What an antibody needs to grip a peptidoglycan-binding domain

The target, a peptidoglycan-binding domain-containing protein from Alphaproteobacteria, has this sequence: MDAVAGGRLGPGESGRLVEDLQADLAAFGYGLRVHGRYDDETRAVVGAFQRHWRQARVDGIADLETRGRLARLLRERV

The starting binder is an antibody Fv: VH: EVKLVESGGGLVQPGGSLTLSCATSGFTIENSPMYWVRQTPEKRLEWVAYILGGEDSKYYSDAVKGRFTISRDNAKNTLFLQMSRLKSEDTAVYYCARLISSYLAYWGQGTSVTVSS VL: DVVMTQTPLSLPVSLGDQASISCRSSQSLLDEDGISDLHWYLQKPGQSPKLLIYKASNRASGVPDRFSGSGSGTDFTLKISRVEAEDLGVYFCSQRLHSPSVTFGGGTKLEIK

The site is a helical face carrying R16, E19, D20, A23, D24 and A27, flanked by R67, R75 and a loop through V34 and H35. Binder residues take the prefix H: or L: for the heavy or light chain, numbered sequentially along each, and target residues have no prefix. Every structure and binding effect here comes from computation, not measurement. Each step tests a mutation on the best design so far.

In CDR-L1, L:D33 forms a salt bridge with R67. Is L:D33G a predicted gain, a loss or no change? A large loss. The model can no longer place the binder reliably. Glycine removes the charge and loosens the loop, and either could matter.

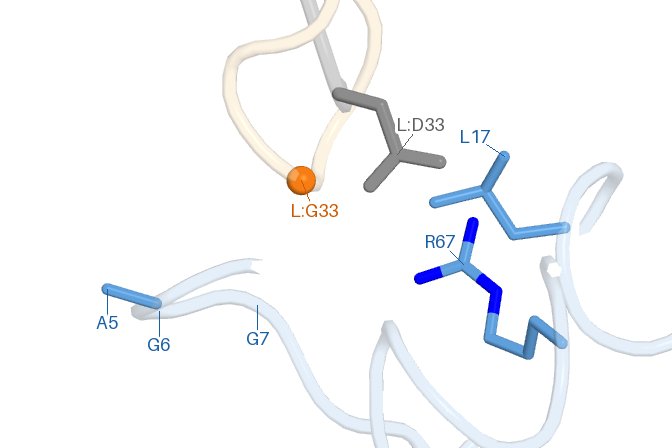
L:D33G near target G6, L17 and R67, with the old side chain gray, the new one orange and target residues blue. These views use one predicted model apiece and draw its polar contacts as dashes; only those that persist from model to model count as bonds in the text.

The framework residue L:Y54 only grazes R75. Is L:Y54L favourable or unfavourable for predicted binding? Neither; it looks neutral and is not adopted. Leucine makes no lasting contact, so the ring probably contributes little.

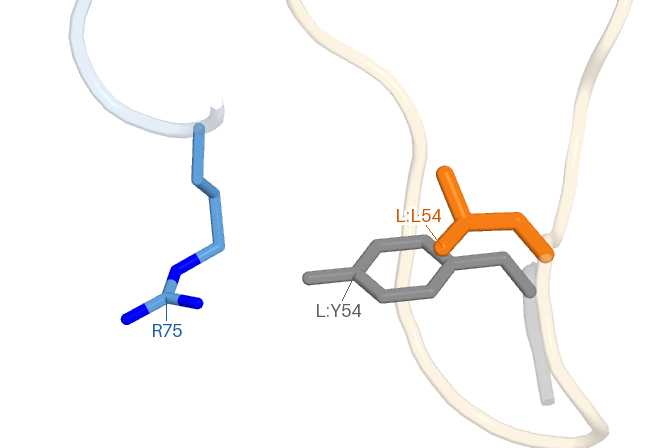
L:Y54L beside target R75.

L:S99, in CDR-L3, hydrogen-bonds to E19. Does predicted binding rise after L:S99Y? No, it falls. Tyrosine rests against R16 and E19 but loses the hydrogen bond. A short hydroxyl seems to serve this carboxylate better than a bulky ring.

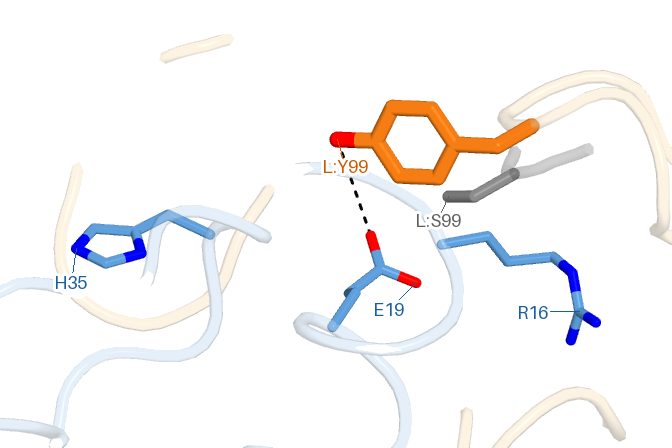
L:S99Y with target R16, E19 and H35.

H:L52, in CDR-H2, lies against V34 and H35. Keep or toss H:L52K? Toss; predicted binding worsens. Lysine still touches H35 and hydrogen-bonds to its backbone, but leaves V34. The new bond apparently cannot replace leucine's nonpolar fit.

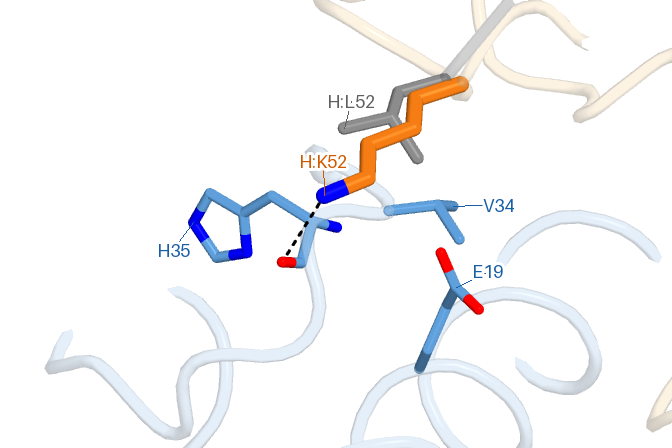
H:L52K with target E19, V34 and H35.

L:D31, in CDR-L1, pairs with R16 and touches L17. Does L:D31P undermine the interface? Yes, the prediction is far worse, with no dependable binding arrangement. Proline cannot form the salt bridge and may also distort the loop.

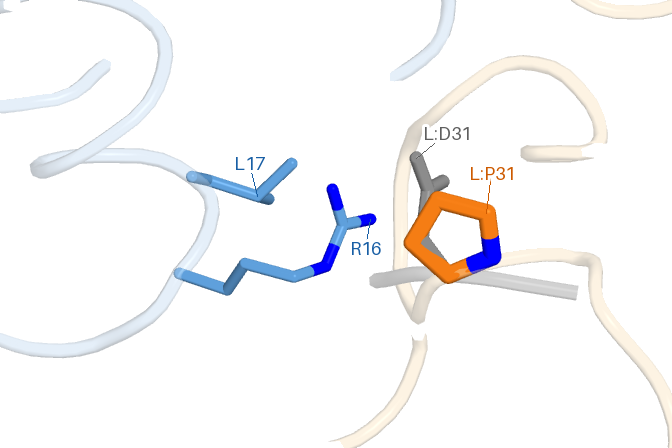
L:D31P beside target R16 and L17.

Its neighbour in that loop, L:D37, also leans on R16 and forms a salt bridge with it. Where does L:D37E stand against the best design so far? Level in predicted binding, so aspartate stays. Glutamate preserves the bridge but comes close to the negative D20, and its extra reach seems to buy nothing.

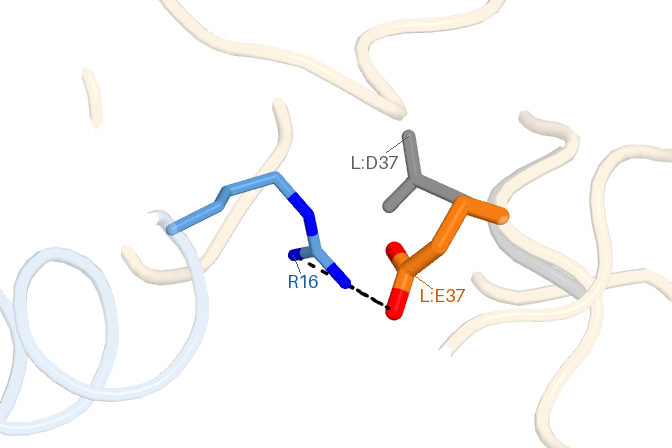
L:D37E beside target R16.

H:G26, in CDR-H1, makes no lasting contact with the target. Gain, loss or no change from H:G26S? A predicted gain, and it is carried forward. Serine does not engage the target either, while H:L52 slips off V34 and L:D31 off L17. The contacts don't explain the improvement.

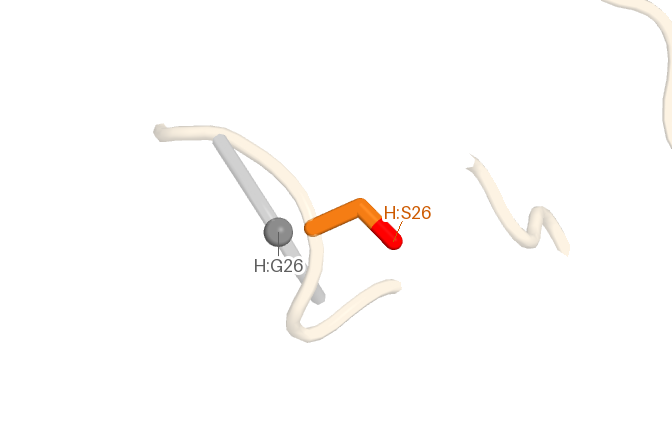
H:G26S, with no target residue close enough to draw.

Further along CDR-H1, H:P33 sits against V34. Is H:P33I favourable or unfavourable? Strongly unfavourable in the prediction, which no longer settles on a convincing complex. Isoleucine is nonpolar too, so proline's compact shape or its hold on the backbone is probably what counts.

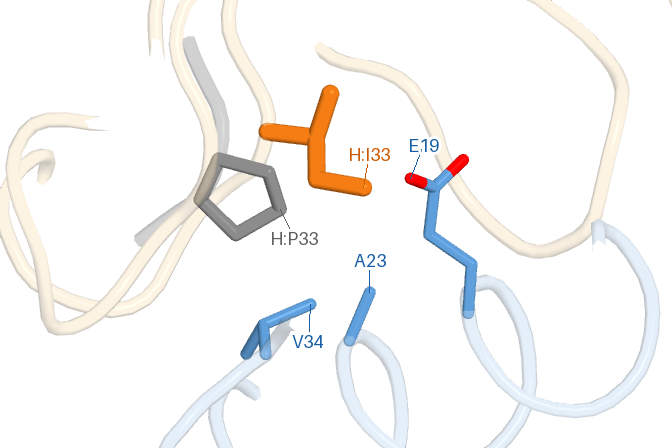
H:P33I with target E19, A23 and V34.

Back at L:D33, the partner of R67, does predicted binding rise after L:D33N? No, it falls sharply, and the binder's placement becomes uncertain. Asparagine is nearly aspartate's shape without its charge. Together with the glycine result, this points to the charge as the essential feature.

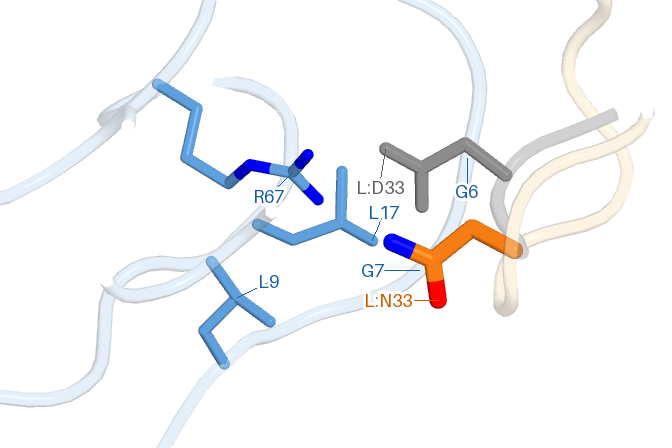
L:D33N near target G7, L17 and R67.

H:G54, in CDR-H2, just brushes R33. Keep or toss H:G54W? Toss; modelled binding worsens. Tryptophan reaches A26 and G31 and hydrogen-bonds to the backbone of Y30, but the binder shifts. H:Y50 loses its bond to E19, H:P33 leaves V34 and H:L52 leaves H35. The new contacts seem not to repay those given up.

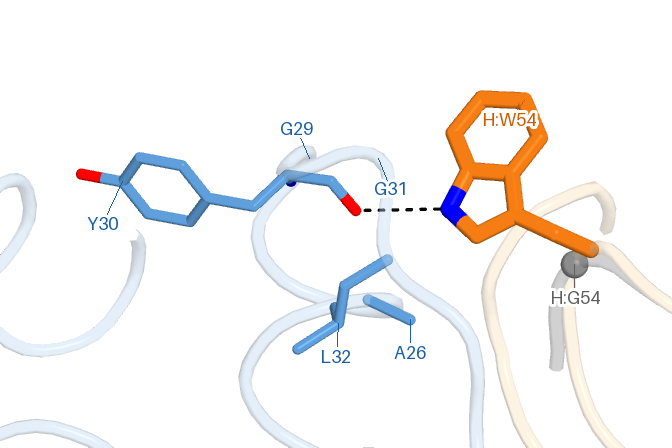
H:G54W near target A26, Y30 and G31, with the old binder laid onto the new pose.

L:D31 still holds its salt bridge to R16. Does L:D31N undermine the design? Yes, predicted binding drops. Asparagine touches L17, but the bridge is gone. Both replacements here remove the charge, which suggests it matters, and asparagine may cost less than proline because it better preserves the loop.

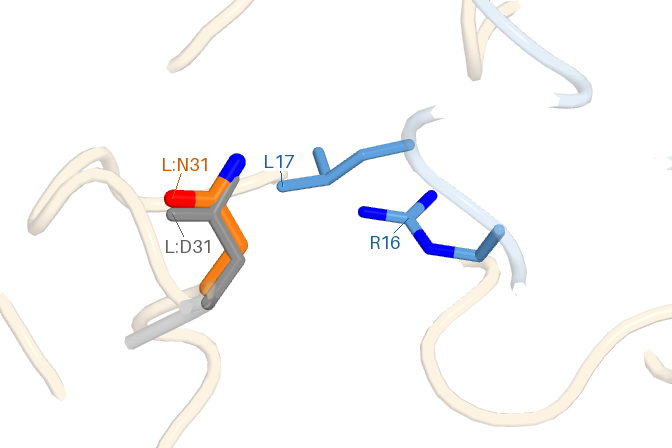
L:D31N beside target R16 and L17.

H:S102, in CDR-H3, lies at the edge of contact with R16 and D20. Where does H:S102E stand against the best design so far? Behind it in predicted binding. Glutamate puts a negative charge close to D20, so repulsion is likely at least part of the cost.

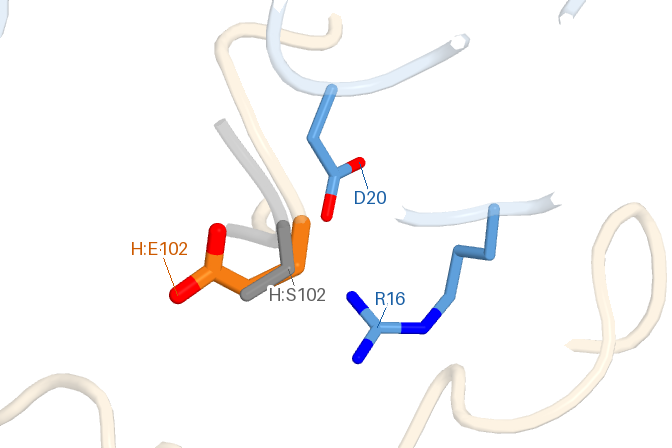
H:S102E with target R16 and D20.

L:D37 remains paired with R16. Gain, loss or no change from L:D37S? A predicted gain, and it joins H:G26S in the design. Serine hardly reaches R16, while the backbone of L:R96 gains a hydrogen bond to that arginine. Perhaps an acid so near D20 costs more than its bridge earns, which would fit glutamate offering no advantage.

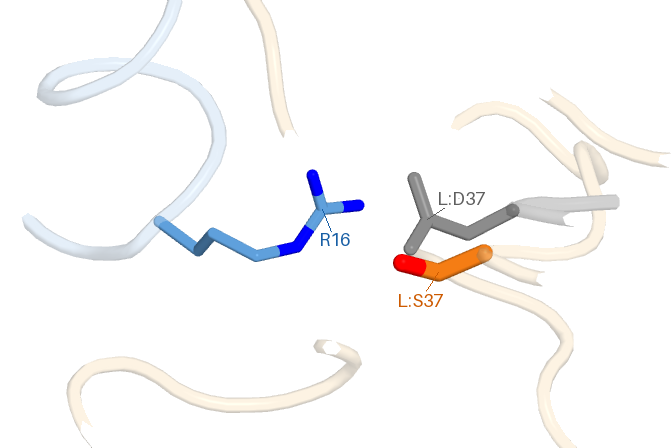
L:D37S beside target R16.

H:L52 now rests against H35. Is H:L52I favourable or unfavourable? Unfavourable, by prediction. Isoleucine contacts E19 and V34 instead, and the binder moves. H:Y50 loses its hydrogen bond to E19, H:G53 loses its backbone bond to V34, and H:P33 leaves V34. With lysine also behind, leucine's particular shape appears to matter beyond being nonpolar.

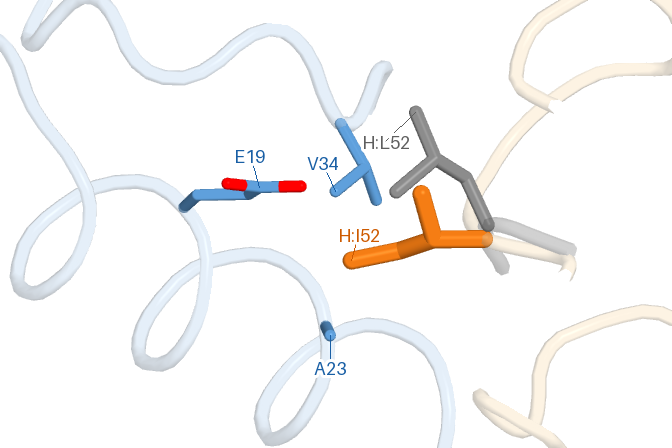
H:L52I near target E19, A23 and V34, with the old binder laid onto the new pose.

Returning to H:S102, in light contact with R16 and D20, does predicted binding rise after H:S102F? No, it falls a long way. Phenylalanine also only skims those residues, so the contacts offer no explanation. A large nonpolar ring may simply suit this charged spot poorly.

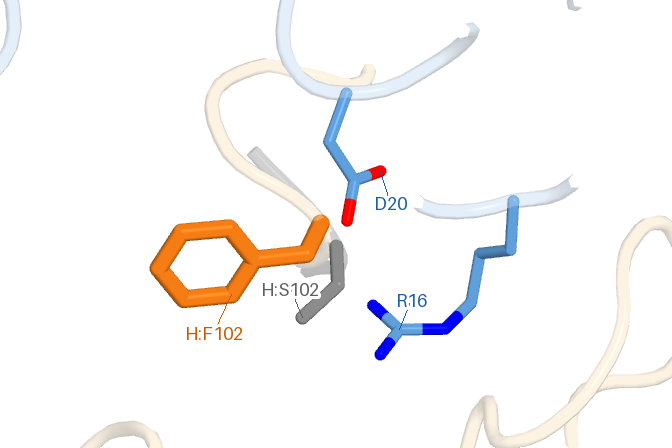
H:S102F with target R16 and D20.

With the same serine beside R16 and D20, keep or toss H:S102R? Toss; predicted binding is far worse. Arginine does form a salt bridge with D20, but it approaches the positive R67, and L:R96 loses its backbone bond to R16. Since both charges and a neutral ring all lose, size may be the shared problem.

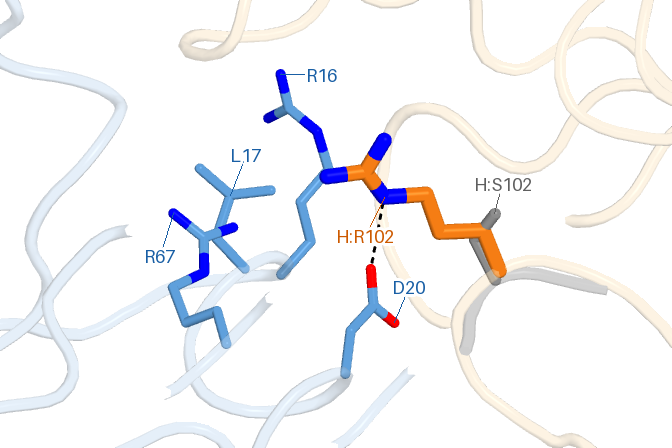
H:S102R with target R16, D20 and R67.

Does H:S102P, at that same spot near R16 and D20, undermine the design? Yes, severely, in the prediction. Proline makes only faint contact, H:R98 comes off A27, and L:R96 ends up near the like charge of R16. Proline is compact, but it restricts the backbone and lacks an amide hydrogen. The position seems to need both small size and serine's polar, adaptable character.

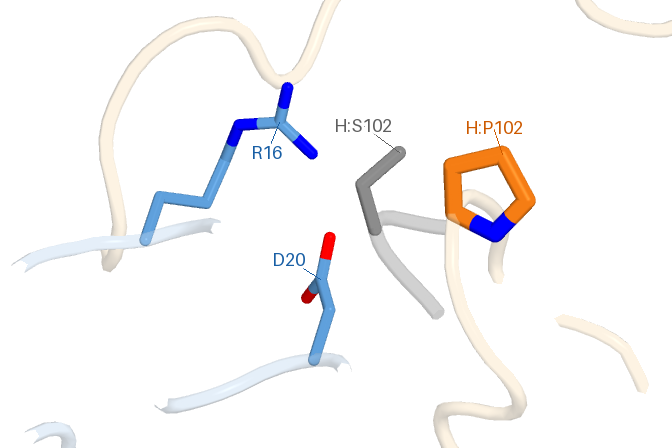
H:S102P with target R16 and D20.

H:A105, also in CDR-H3, has no persistent contact with the target. Where does H:A105I stand against the best design so far? Ahead in predicted binding, and it is kept. Isoleucine stays clear of the target too, though H:P33 gains contact with A23. Better support for the loop is possible, but the contacts don't establish a cause.

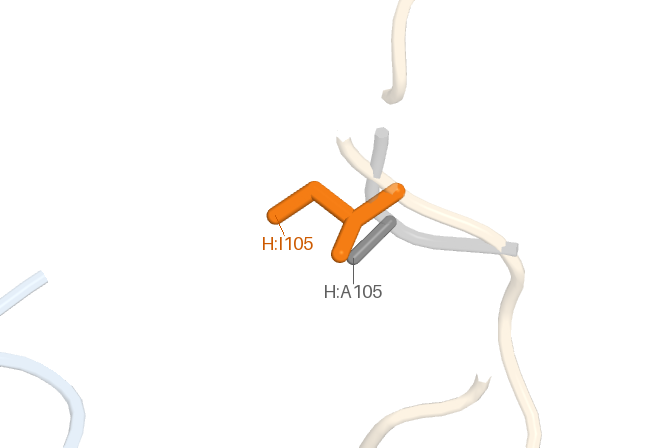
H:A105I, with no target residue near enough to draw.

The best design overall combines H:G26S, L:D37S and H:A105I. It is predicted to bind far better than the start, with a confidently modelled interface, and its sequence is: VH: EVKLVESGGGLVQPGGSLTLSCATSSFTIENSPMYWVRQTPEKRLEWVAYILGGEDSKYYSDAVKGRFTISRDNAKNTLFLQMSRLKSEDTAVYYCARLISSYLIYWGQGTSVTVSS VL: DVVMTQTPLSLPVSLGDQASISCRSSQSLLDEDGISSLHWYLQKPGQSPKLLIYKASNRASGVPDRFSGSGSGTDFTLKISRVEAEDLGVYFCSQRLHSPSVTFGGGTKLEIK

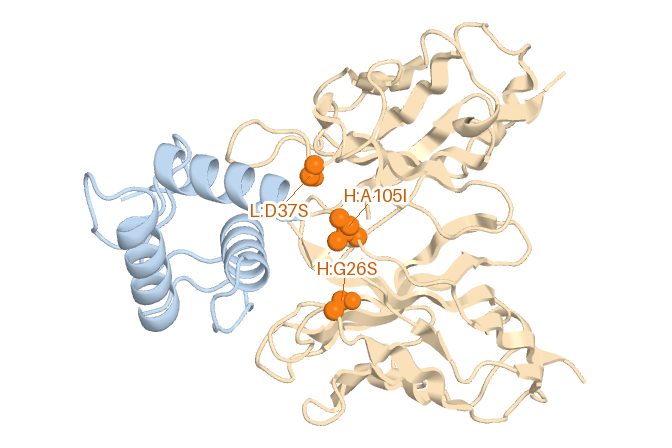
The final complex, with the target pale blue, the binder pale orange and side chains that differ from the start as orange spheres.

For this target, the predictions favour aspartates at L:D31 and L:D33, facing R16 and R67, and a small neutral serine at L:S37. The target's acidic stretch is met by L:R96, which pairs with E19 and D20, by hydroxyls from H:Y50 and L:S99 at E19, and by H:S101 at D24. H:Y103 also bonds to R75, though of these four supporting partners and H:Y103, only the serine at L:S99 is tested by mutation.

Around V34 and H35, the models favour a close fit from proline at H:P33, leucine at H:L52 and glycine at H:G54, preserving the backbone bond from H:G53 to V34. Beside D20 they prefer H:S102 to every replacement tried. They argue against neutralising L:D31 or L:D33, putting proline at L:D31 or H:S102, and adding bulk that trades established hydrogen bonds for new contacts. Positions off the contact surface deserve attention too, since serine at H:S26 and isoleucine at H:I105 each improve predicted binding without a steady contact of their own.